The surface that the binder covers on this target, a BrnT family toxin from bacteria, is crowded with positive charge: lysines and arginines from helices, strands and loops, with a few greasy or aromatic side chains and a little acid between them.

Target sequence: MLSFAWDDRKAAANLAKHGVGFTEATEAFHDPYGVELIDDRFDYGEDRFIIIAMARNRCLTVAYAESNDAVRLISARPSTRTEQDAYFKAQG

The binder is a small protein of three helices, and helix 3 lies along most of this surface.

Starting binder, which is the first template: NLAPASPEAVAEVKKFLDEAEKRVEELVEEFKKGDYKEKIETYKELKAFIKEVKKKVKELSKKYPELARELADLMILLQDYEDMLADELQ

Backbone model:
Amino acid sequence: MLSFAWDDRKAAANLAKHGVGFTEATEAFHDPYGVELIDDRFDYGEDRFIIIAMARNRCLTVAYAESNDAVRLISARPSTRTEQDAYFKAQG
Amino acid sequence: NLAPASPEAVAEVKKFLDEAEKRVEELVEEFKKGDYKEKIETYKELKAFIKEVKKKVKELSKKYPELARELADLMILLQDYEDMLADELQ
């Protein structure tokens, strides 16, 4: 069972910037076809991850970290075309 | 375990984070308004800005290890925008 955590101000900013609420973003983690990747775009000093998965009717890309058996949401946005292609290619 | 951040460290990092987010959002809005050639130039400017932010994040994270998580979270925002805008130019 996954527990989720986030900063409420960051969640509000993410909704304003990307049109994605963090409550919606948690649904991505229940997609059995989600593509999970290590986020290596920067040396963050801790392990950071991305999941590309369906939430409701759209493909989202969610950046997160794990701590104390909780998933800490950092950002959520609609997936790029490249990311959507990766999601559908992994299915098939 | 890290020591709690001082008020001075919090203020310095917060100012940096606020300024970086504001500048990125200005560049994103400029990108949206531009034609294709202008979008390419704005994207180049965004990449250069992100490179400078990466240097400052590394500097501040060493100076204030207790705030490194907040600084690292900024990098995800910036790199998300970099990826989104690159996708639009393809």
């Amino acid at each position: 069972m996954l527990s989720f955590a986030w900063d409420d101000r960051k969640a509000a900013a993410n909704l304003a910037k990307h049109g994605v609420g963090f409550t919606e973003a948690t649904e991505a983690f229940h997609d059995p076809y989600g593509v999970e990747l290590i986020d290596d775009r920067f040396d963050y000093g801790e392990d950071r991850f991305i999941i590309i998965a369906m939430a409701r009717n759209r493909c989202l890309t969610v950046a997160y970290a794990e701590s104390n058996d909780a998933v800490r949401l950092i950002s959520a946005r609609p997936s790029t075309r490249t990311e959507q292609d990766a999601y559908f290619k992994a299915q098939g | 375990n890290l020591a709690p951040a001082s008020p001075e460290a919090v203020a310095e990092v917060k100012k940096f984070l606020d300024e970086a987010e504001k500048r990125v959002e200005e560049l994103v809005e400029e990108f949206k308004k531009g034609d294709y050639k202008e979008k390419i130039e704005t994207y180049k400017e965004l990449k250069a800005f992100i490179k400078e932010v990466k240097k400052k994040v590394k500097e501040l994270s060493k100076k204030y290890p207790e705030l490194a998580r907040e600084l690292a979270d900024l990098m995800i925002l910036l790199q998300d925008y970099e990826d989104m805008l690159a996708d639009e130019l393809q």

In the starting model, binder Asp73 and Asp80 on helix 3 form salt bridges with target arginines, Asp73 also reaching target Lys10. Binder Ile76 sits among target Tyr44, Arg48, Ala63 and Ile74. Helix 2 adds Lys54, Val57 and Lys58, which lie against target Phe42, and helix 1 adds Glu25, paired with target Lys17. The structures here, like every effect on binding, are computed by a prediction model, not measured in a laboratory. Each step below changes the current template, and a change is kept only if the prediction improves.

Problem: Can you please tell me, is the variant with arginine 69 to lysine and tyrosine 81 to phenylalanine, both on helix 3, better, worse, or the same as the template for binding the target?

Solution: Worse, by prediction, so the template stays. Arg69 lies against target Arg72, a neighbor of like charge. Lys69 has only marginal contact with target Glu46, Arg48 and Arg72, and Phe81 keeps Tyr81's place against Lys17 and His18. Elsewhere, binder Asp80 loses its salt bridge with target Arg41. One likely factor is that lysine is still positive, so it brings no relief beside the target's arginines.

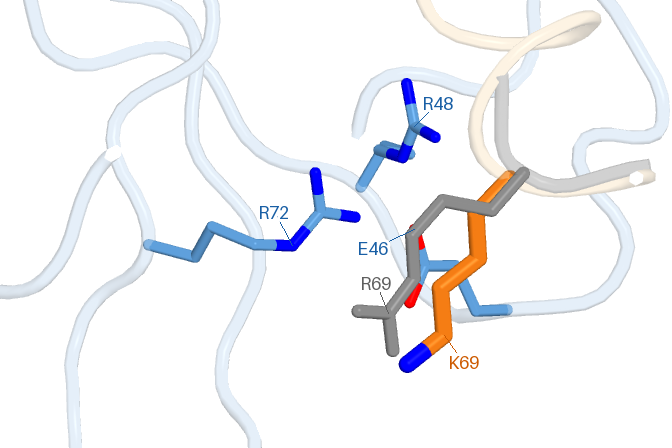
Arginine 69 to lysine near target Glu46, Arg48 and Arg72, with the old side chain gray, the new one orange and the target blue. Throughout, dashed lines are the polar contacts of just the one model drawn; the discussion ignores those that don't recur across predictions.

Problem: How does lysine 58 to leucine on helix 2, together with methionine 84 to glutamine on helix 3, look for binding?

Solution: Poor; predicted binding deteriorates sharply, and the template stays. In the template, Lys58 rests against target Phe42, and Met84 against target His18 and Arg77. With both replacements the model no longer settles on a reliable placement, so there are no new contacts to interpret. The old contacts alone don't explain so large a drop, nor do they show which replacement matters more.

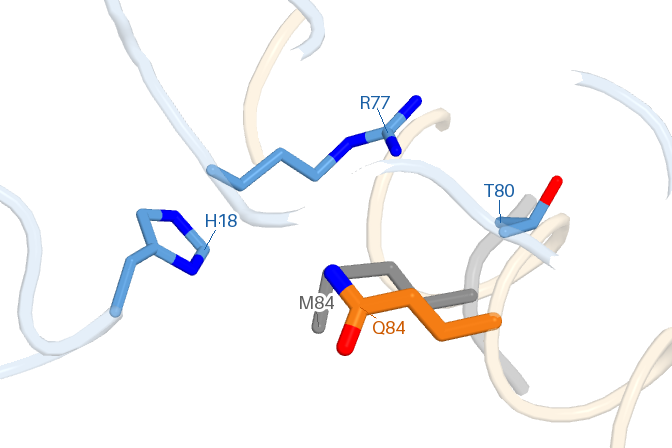
Methionine 84 to glutamine near target His18, Arg77 and Thr80.

Problem: Would arginine 69 to serine with methionine 84 to isoleucine, both on helix 3, strengthen how the binder grips the target?

Solution: Yes, the model expects stronger binding, and both replacements enter the template. Ser69 hydrogen-bonds to target Arg48 and Arg72, and its backbone also bonds to Arg48. Ile84 keeps the contact with target Arg77 but gives up the one with His18. A plausible reason is that small, neutral serine removes a positive charge from beside Arg72. The two changes arrive together, so the gain can't be assigned to either.

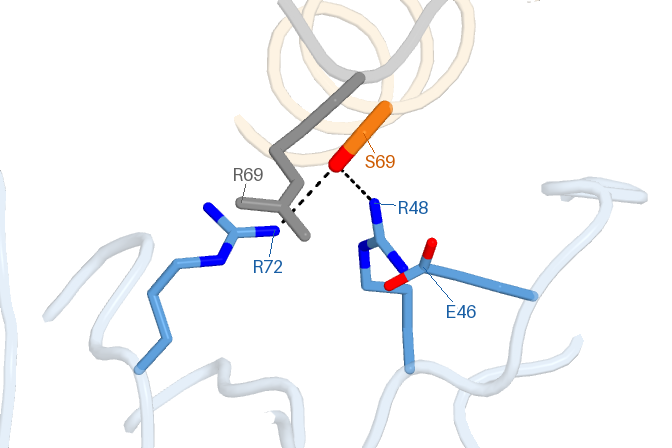
Arginine 69 to serine near target Glu46, Arg48 and Arg72.

Problem: Can you please tell me, is the variant with leucine 77 to methionine on helix 3 and glutamine 90 to leucine at the loose end of the chain better, worse, or the same as the template for binding the target?

Solution: Far worse, according to the model, and the template stays. Locally little changes: Leu77 has no steady contact and Met77 only grazes target Lys17, while Leu90 keeps a faint touch on Thr82 and loses one on Arg81. The larger losses are elsewhere, where binder Glu25 lets go of target Lys17 and binder Asp80 of target Arg41. Why such modest replacements would cause this isn't clear from the contacts.

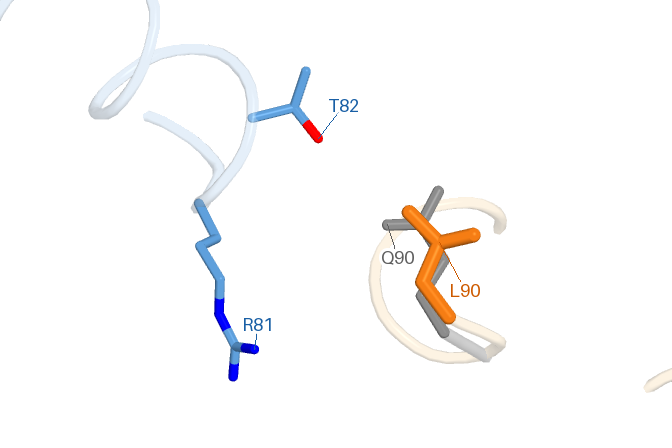
Glutamine 90 to leucine near target Arg81 and Thr82.

Problem: How does glutamic acid 70 to aspartic acid with glutamine 79 to lysine, both on helix 3, look for binding?

Solution: Poor; binding is predicted to weaken, and the template stays. Glu70 forms a salt bridge with target Lys10, and Asp70 makes only slight contact there. Lys79 still lies against target Arg41, as Gln79 does. Binder Asp87 also loses a salt bridge with target Arg81. Lysine probably suits position 79 badly, since it sets one positive charge beside another, though the shorter acid at 70 may share the blame.

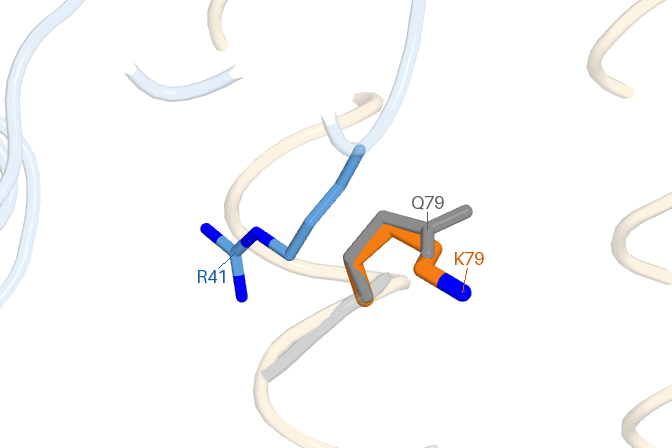
Glutamine 79 to lysine beside target Arg41.

Problem: Would aspartic acid 73 to tryptophan and isoleucine 76 to tryptophan, in the middle of helix 3, strengthen how the binder grips the target?

Solution: No, the predicted grip weakens greatly, and the template stays. Asp73 holds target Lys10, Arg48 and Arg72 through salt bridges and lies against Ile74. Ile76 nestles against target Tyr44, Arg48 and Ile74. With two tryptophans, the model finds no dependable way to dock the binder. Perhaps such bulky side chains are hard to fit here, but the pair can't be untangled.

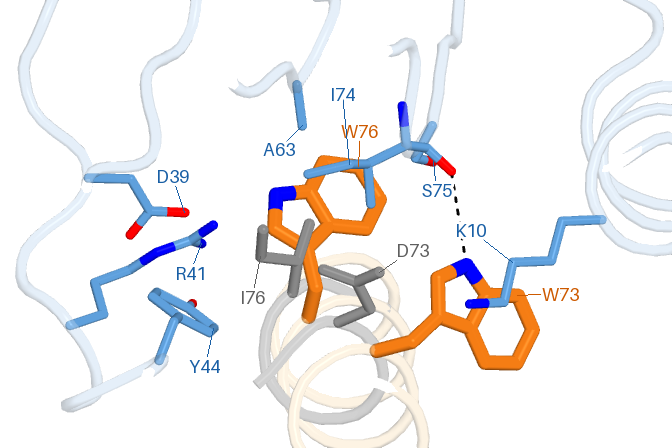
Isoleucine 76 and aspartic acid 73, each to tryptophan, near target Lys10, Asp39, Arg41, Tyr44, Ala63, Ile74 and Ser75.

Problem: Can you please tell me, is the variant with glutamic acid 21 to glutamine on helix 1 and glutamine 79 to glycine on helix 3 better, worse, or the same as the template for binding the target?

Solution: Worse, in the model's estimate, so the template stays. Glu21 has a slight contact with target Lys17, and Gln21 has none that lasts. Gln79 lies along target Arg41, and Gly79 hardly meets it. A new salt bridge between binder Asp83 and target Arg77 doesn't make up the difference. Glycine has no side chain to cover Arg41, which may be part of the cost.

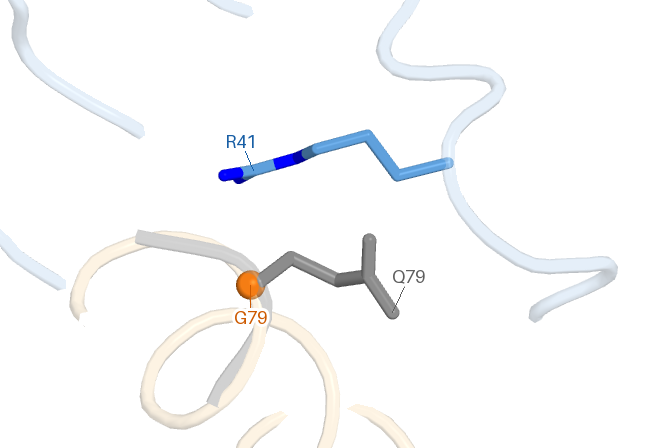
Glutamine 79 to glycine beside target Arg41.

Problem: How does glutamine 79 to leucine on helix 3, made alone, look for binding?

Solution: Very promising: predicted binding improves by a large margin, and Leu79 joins the template. Gln79 rests against target Arg41. Leu79 does too, and its backbone now hydrogen-bonds to the same arginine. This step has a single replacement, so the gain belongs to it. The likely reason is that leucine's nonpolar side chain covers the carbon-rich part of Arg41 without leaving a polar group of its own to satisfy.

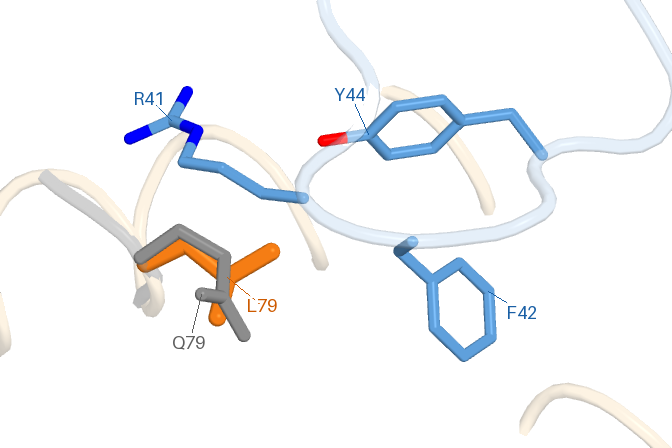
Glutamine 79 to leucine near target Arg41, Phe42 and Tyr44.

Problem: Would aspartic acid 73 to leucine with leucine 79 to tyrosine, both on helix 3, strengthen how the binder grips the target?

Solution: No, the model predicts a far weaker grip, and the template stays. Asp73 forms salt bridges with target Arg48 and Arg72 and touches Ile74, while Leu79 covers Arg41. In the variant, the binder's placement is too uncertain to read contacts from. Leucine can't replace the negative charge of Asp73, which probably hurts next to two arginines, but Tyr79 may contribute as well.

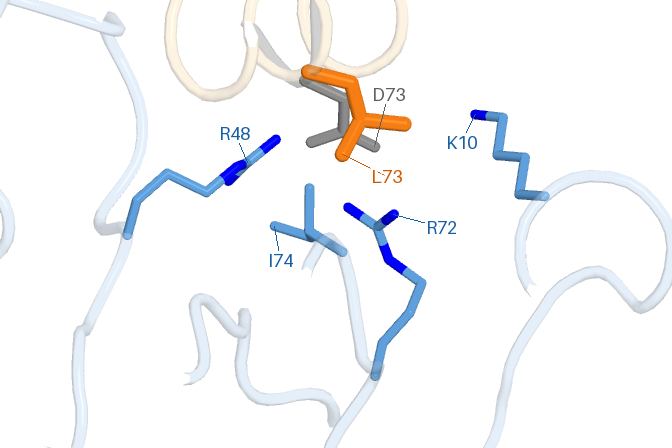
Aspartic acid 73 to leucine, with the variant laid onto the earlier design's pose, near target Lys10, Arg48, Arg72 and Ile74.

Problem: Can you please tell me, is the variant with aspartic acid 87 to tyrosine, near the end of helix 3, and glutamine 90 to histidine, in the tail, better, worse, or the same as the template for binding the target?

Solution: Far worse, by prediction, and the template stays. Asp87 touches target Thr80, and its side chain hydrogen-bonds to the backbone of Arg81. Tyr87 lies against both residues but loses that bond, and His90 loses a faint touch on Thr82. Binder Asp80 also loses its salt bridge with target Arg77. Tyrosine lacks aspartic acid's negative charge, a probable drawback in such a positive area.

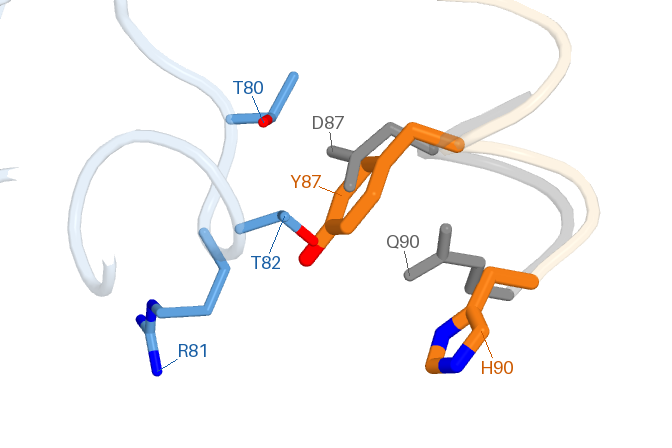
Aspartic acid 87 to tyrosine and glutamine 90 to histidine near target Thr80, Arg81 and Thr82.

Problem: How does leucine 79 to valine with aspartic acid 83 to glycine, both on helix 3, look for binding?

Solution: Very poor; predicted binding falls a long way, and the template stays. Val79 still lies against target Arg41 but without the backbone hydrogen bond. Asp83 has a salt bridge with Arg41, though it also sits near the like charge of target Glu83, and Gly83 has no steady contact at all. Binder Asp73 gains a salt bridge with target Lys10, which doesn't rescue the design. Losing the charge that pairs with Arg41 is a reasonable suspect, but Val79 can't be cleared.

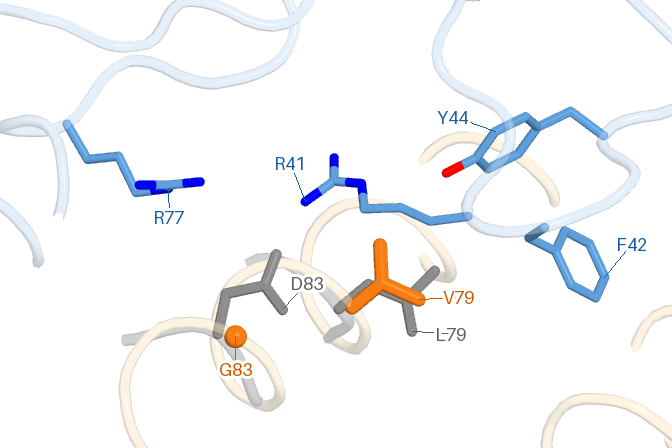
Leucine 79 to valine and aspartic acid 83 to glycine near target Arg41, Phe42, Tyr44 and Arg77.

Problem: Would glutamic acid 70 to lysine and aspartic acid 80 to serine, both on helix 3, strengthen how the binder grips the target?

Solution: No, the grip is predicted to weaken severely, and the template stays. Position 70 has no steady contact before or after. Asp80 forms salt bridges with target Arg41 and Arg77 and hydrogen-bonds to Ser75, whereas Ser80 only lies against Arg77. Serine has no charge to offer the two arginines, which probably accounts for part of the loss. Lys70 adds positive charge facing a positive surface, so it may matter too.

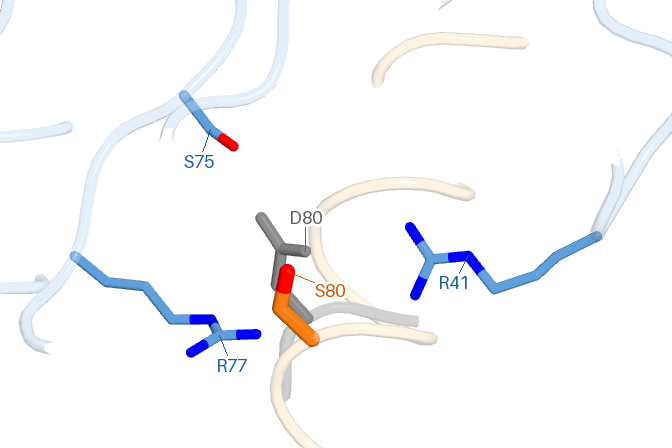
Aspartic acid 80 to serine near target Arg41, Ser75 and Arg77.

Problem: Can you please tell me, is the variant with serine 69 to glutamine and isoleucine 76 to threonine, both on helix 3, better, worse, or the same as the template for binding the target?

Solution: About the same, as far as the model can tell, so the template stays. Gln69 lies against target Arg72 but loses serine's hydrogen bonds to Arg48 and Arg72. Thr76 gains a hydrogen bond to Arg48 and keeps touching Ile74, but it leaves Tyr44. Nearby, binder Asp73 exchanges its salt bridge with target Arg72 for one with Lys10. Gains and losses may roughly cancel.

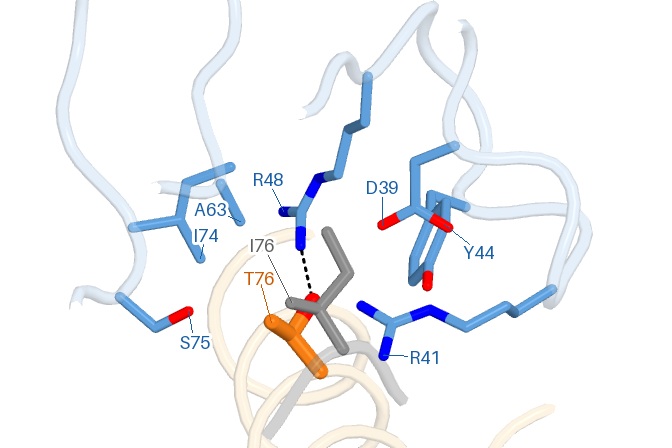
Isoleucine 76 to threonine near target Asp39, Arg41, Tyr44, Arg48, Ala63, Ile74 and Ser75.

Problem: How does glutamic acid 25 to aspartic acid on helix 1 with alanine 68 to lysine at the start of helix 3 look for binding?

Solution: Promising: the model predicts better binding, and both replacements enter the template. Asp25 keeps the salt bridge with target Lys17 that Glu25 had. Ala68 has no steady contact, while Lys68 lies against target Gly45 and Glu46. Glu46 is one of the few acidic residues on this surface, so a positive side chain plausibly suits that corner. The new contacts are Lys68's, but the two replacements aren't tested apart.

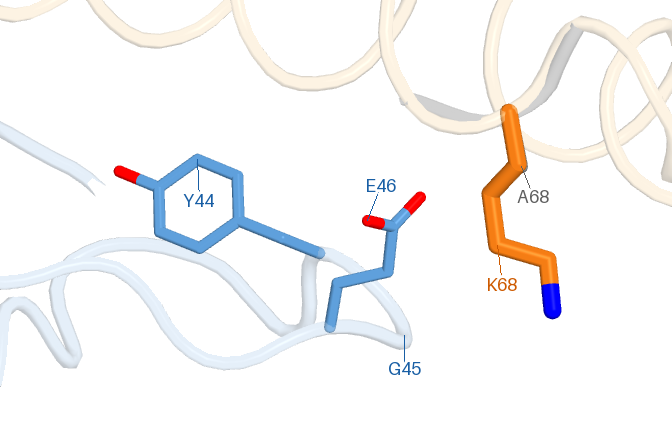
Alanine 68 to lysine near target Tyr44, Gly45 and Glu46.

Problem: Would leucine 77 to glutamine and aspartic acid 83 to arginine, both on helix 3, strengthen how the binder grips the target?

Solution: No, the predicted grip is weaker, and the template stays. Leu77 brushes target Ile74 and Ser75, and Gln77 only Ile74. Arg83 touches target Thr80 but gives up the salt bridge that Asp83 has with Arg41. Binder Ser69 also loses a hydrogen bond to target Arg48. Reversing the charge at 83 eases the clash with target Glu83 but puts a positive group near Arg41, which likely costs more.

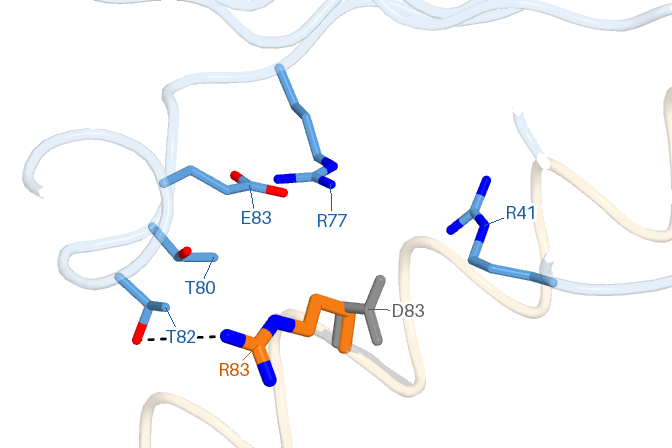
Aspartic acid 83 to arginine near target Arg41, Arg77, Thr80, Thr82 and Glu83.

Problem: Can you please tell me, is the variant with alanine 72 to asparagine and tyrosine 81 to aspartic acid, both on helix 3, better, worse, or the same as the template for binding the target?

Solution: Better, by prediction, and both replacements are kept. Ala72 simply touches target Tyr44. Asn72 does so too, and its side chain hydrogen-bonds to Tyr44's backbone and to Glu46. Tyr81 rests against target His18, while Asp81 forms a salt bridge with Lys17. Leu79 loses its backbone hydrogen bond to Arg41 but still covers it. Both changes probably help by adding polar or charged partners, though their shares are unknown.

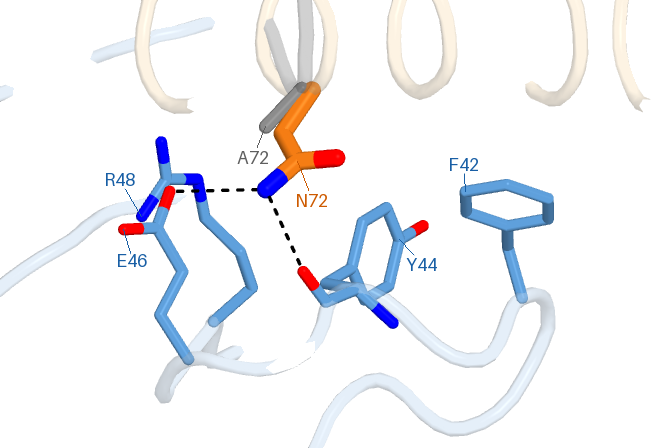
Alanine 72 to asparagine near target Phe42, Tyr44, Glu46 and Arg48.

This last template is the best design overall. It differs from the starting binder by Asp25, Lys68, Ser69, Asn72, Leu79, Asp81 and Ile84, and it is predicted to bind far better, with a confidently modelled interface.

Final binder: NLAPASPEAVAEVKKFLDEAEKRVDELVEEFKKGDYKEKIETYKELKAFIKEVKKKVKELSKKYPELKSELNDLMILLLDDEDILADELQ

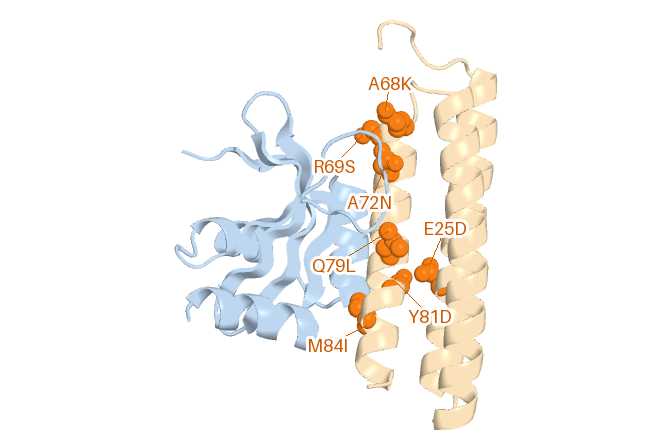
The whole final complex, with the target pale blue, the binder pale orange and the side chains that differ from the start shown as orange spheres.

What does this target want from a binder? The predictions favor a third helix that brings negative charge to the target's lysines and arginines. Asp73 answers Arg48 and Arg72, Asp80 answers Arg41 and Arg77, and Asp83 answers Arg41. Every variant that removes one of these acids is predicted to do worse, though always alongside a second replacement. Asp87, by Thr80 and Arg81, follows the same pattern, and Asp25 and Asp81 both pair with Lys17.

Position 79 gives the clearest lesson, because leucine is tested there alone: a medium-sized nonpolar side chain over Arg41 is strongly favored over glutamine. Lysine, glycine, tyrosine and valine all appear in weaker variants, each with a partner that may share the blame. Position 69 seems to prefer something small and neutral, such as serine, to a positive side chain. Position 76 suits isoleucine against Tyr44 and Ile74. Threonine may be tolerated there, while tryptophan appears only in a failed pair.

Around Gly45 and Glu46 the preference turns, and Lys68 and Asn72 fit the acidic and polar groups. On helix 2, Lys54, Val57 and Lys58 cover Phe42, and the one variant that alters Lys58 is predicted to be much weaker, again with a second change. The predictions advise against adding positive charge opposite the arginines, giving up the acids that pair with them, or forcing large aromatic side chains into the middle of helix 3.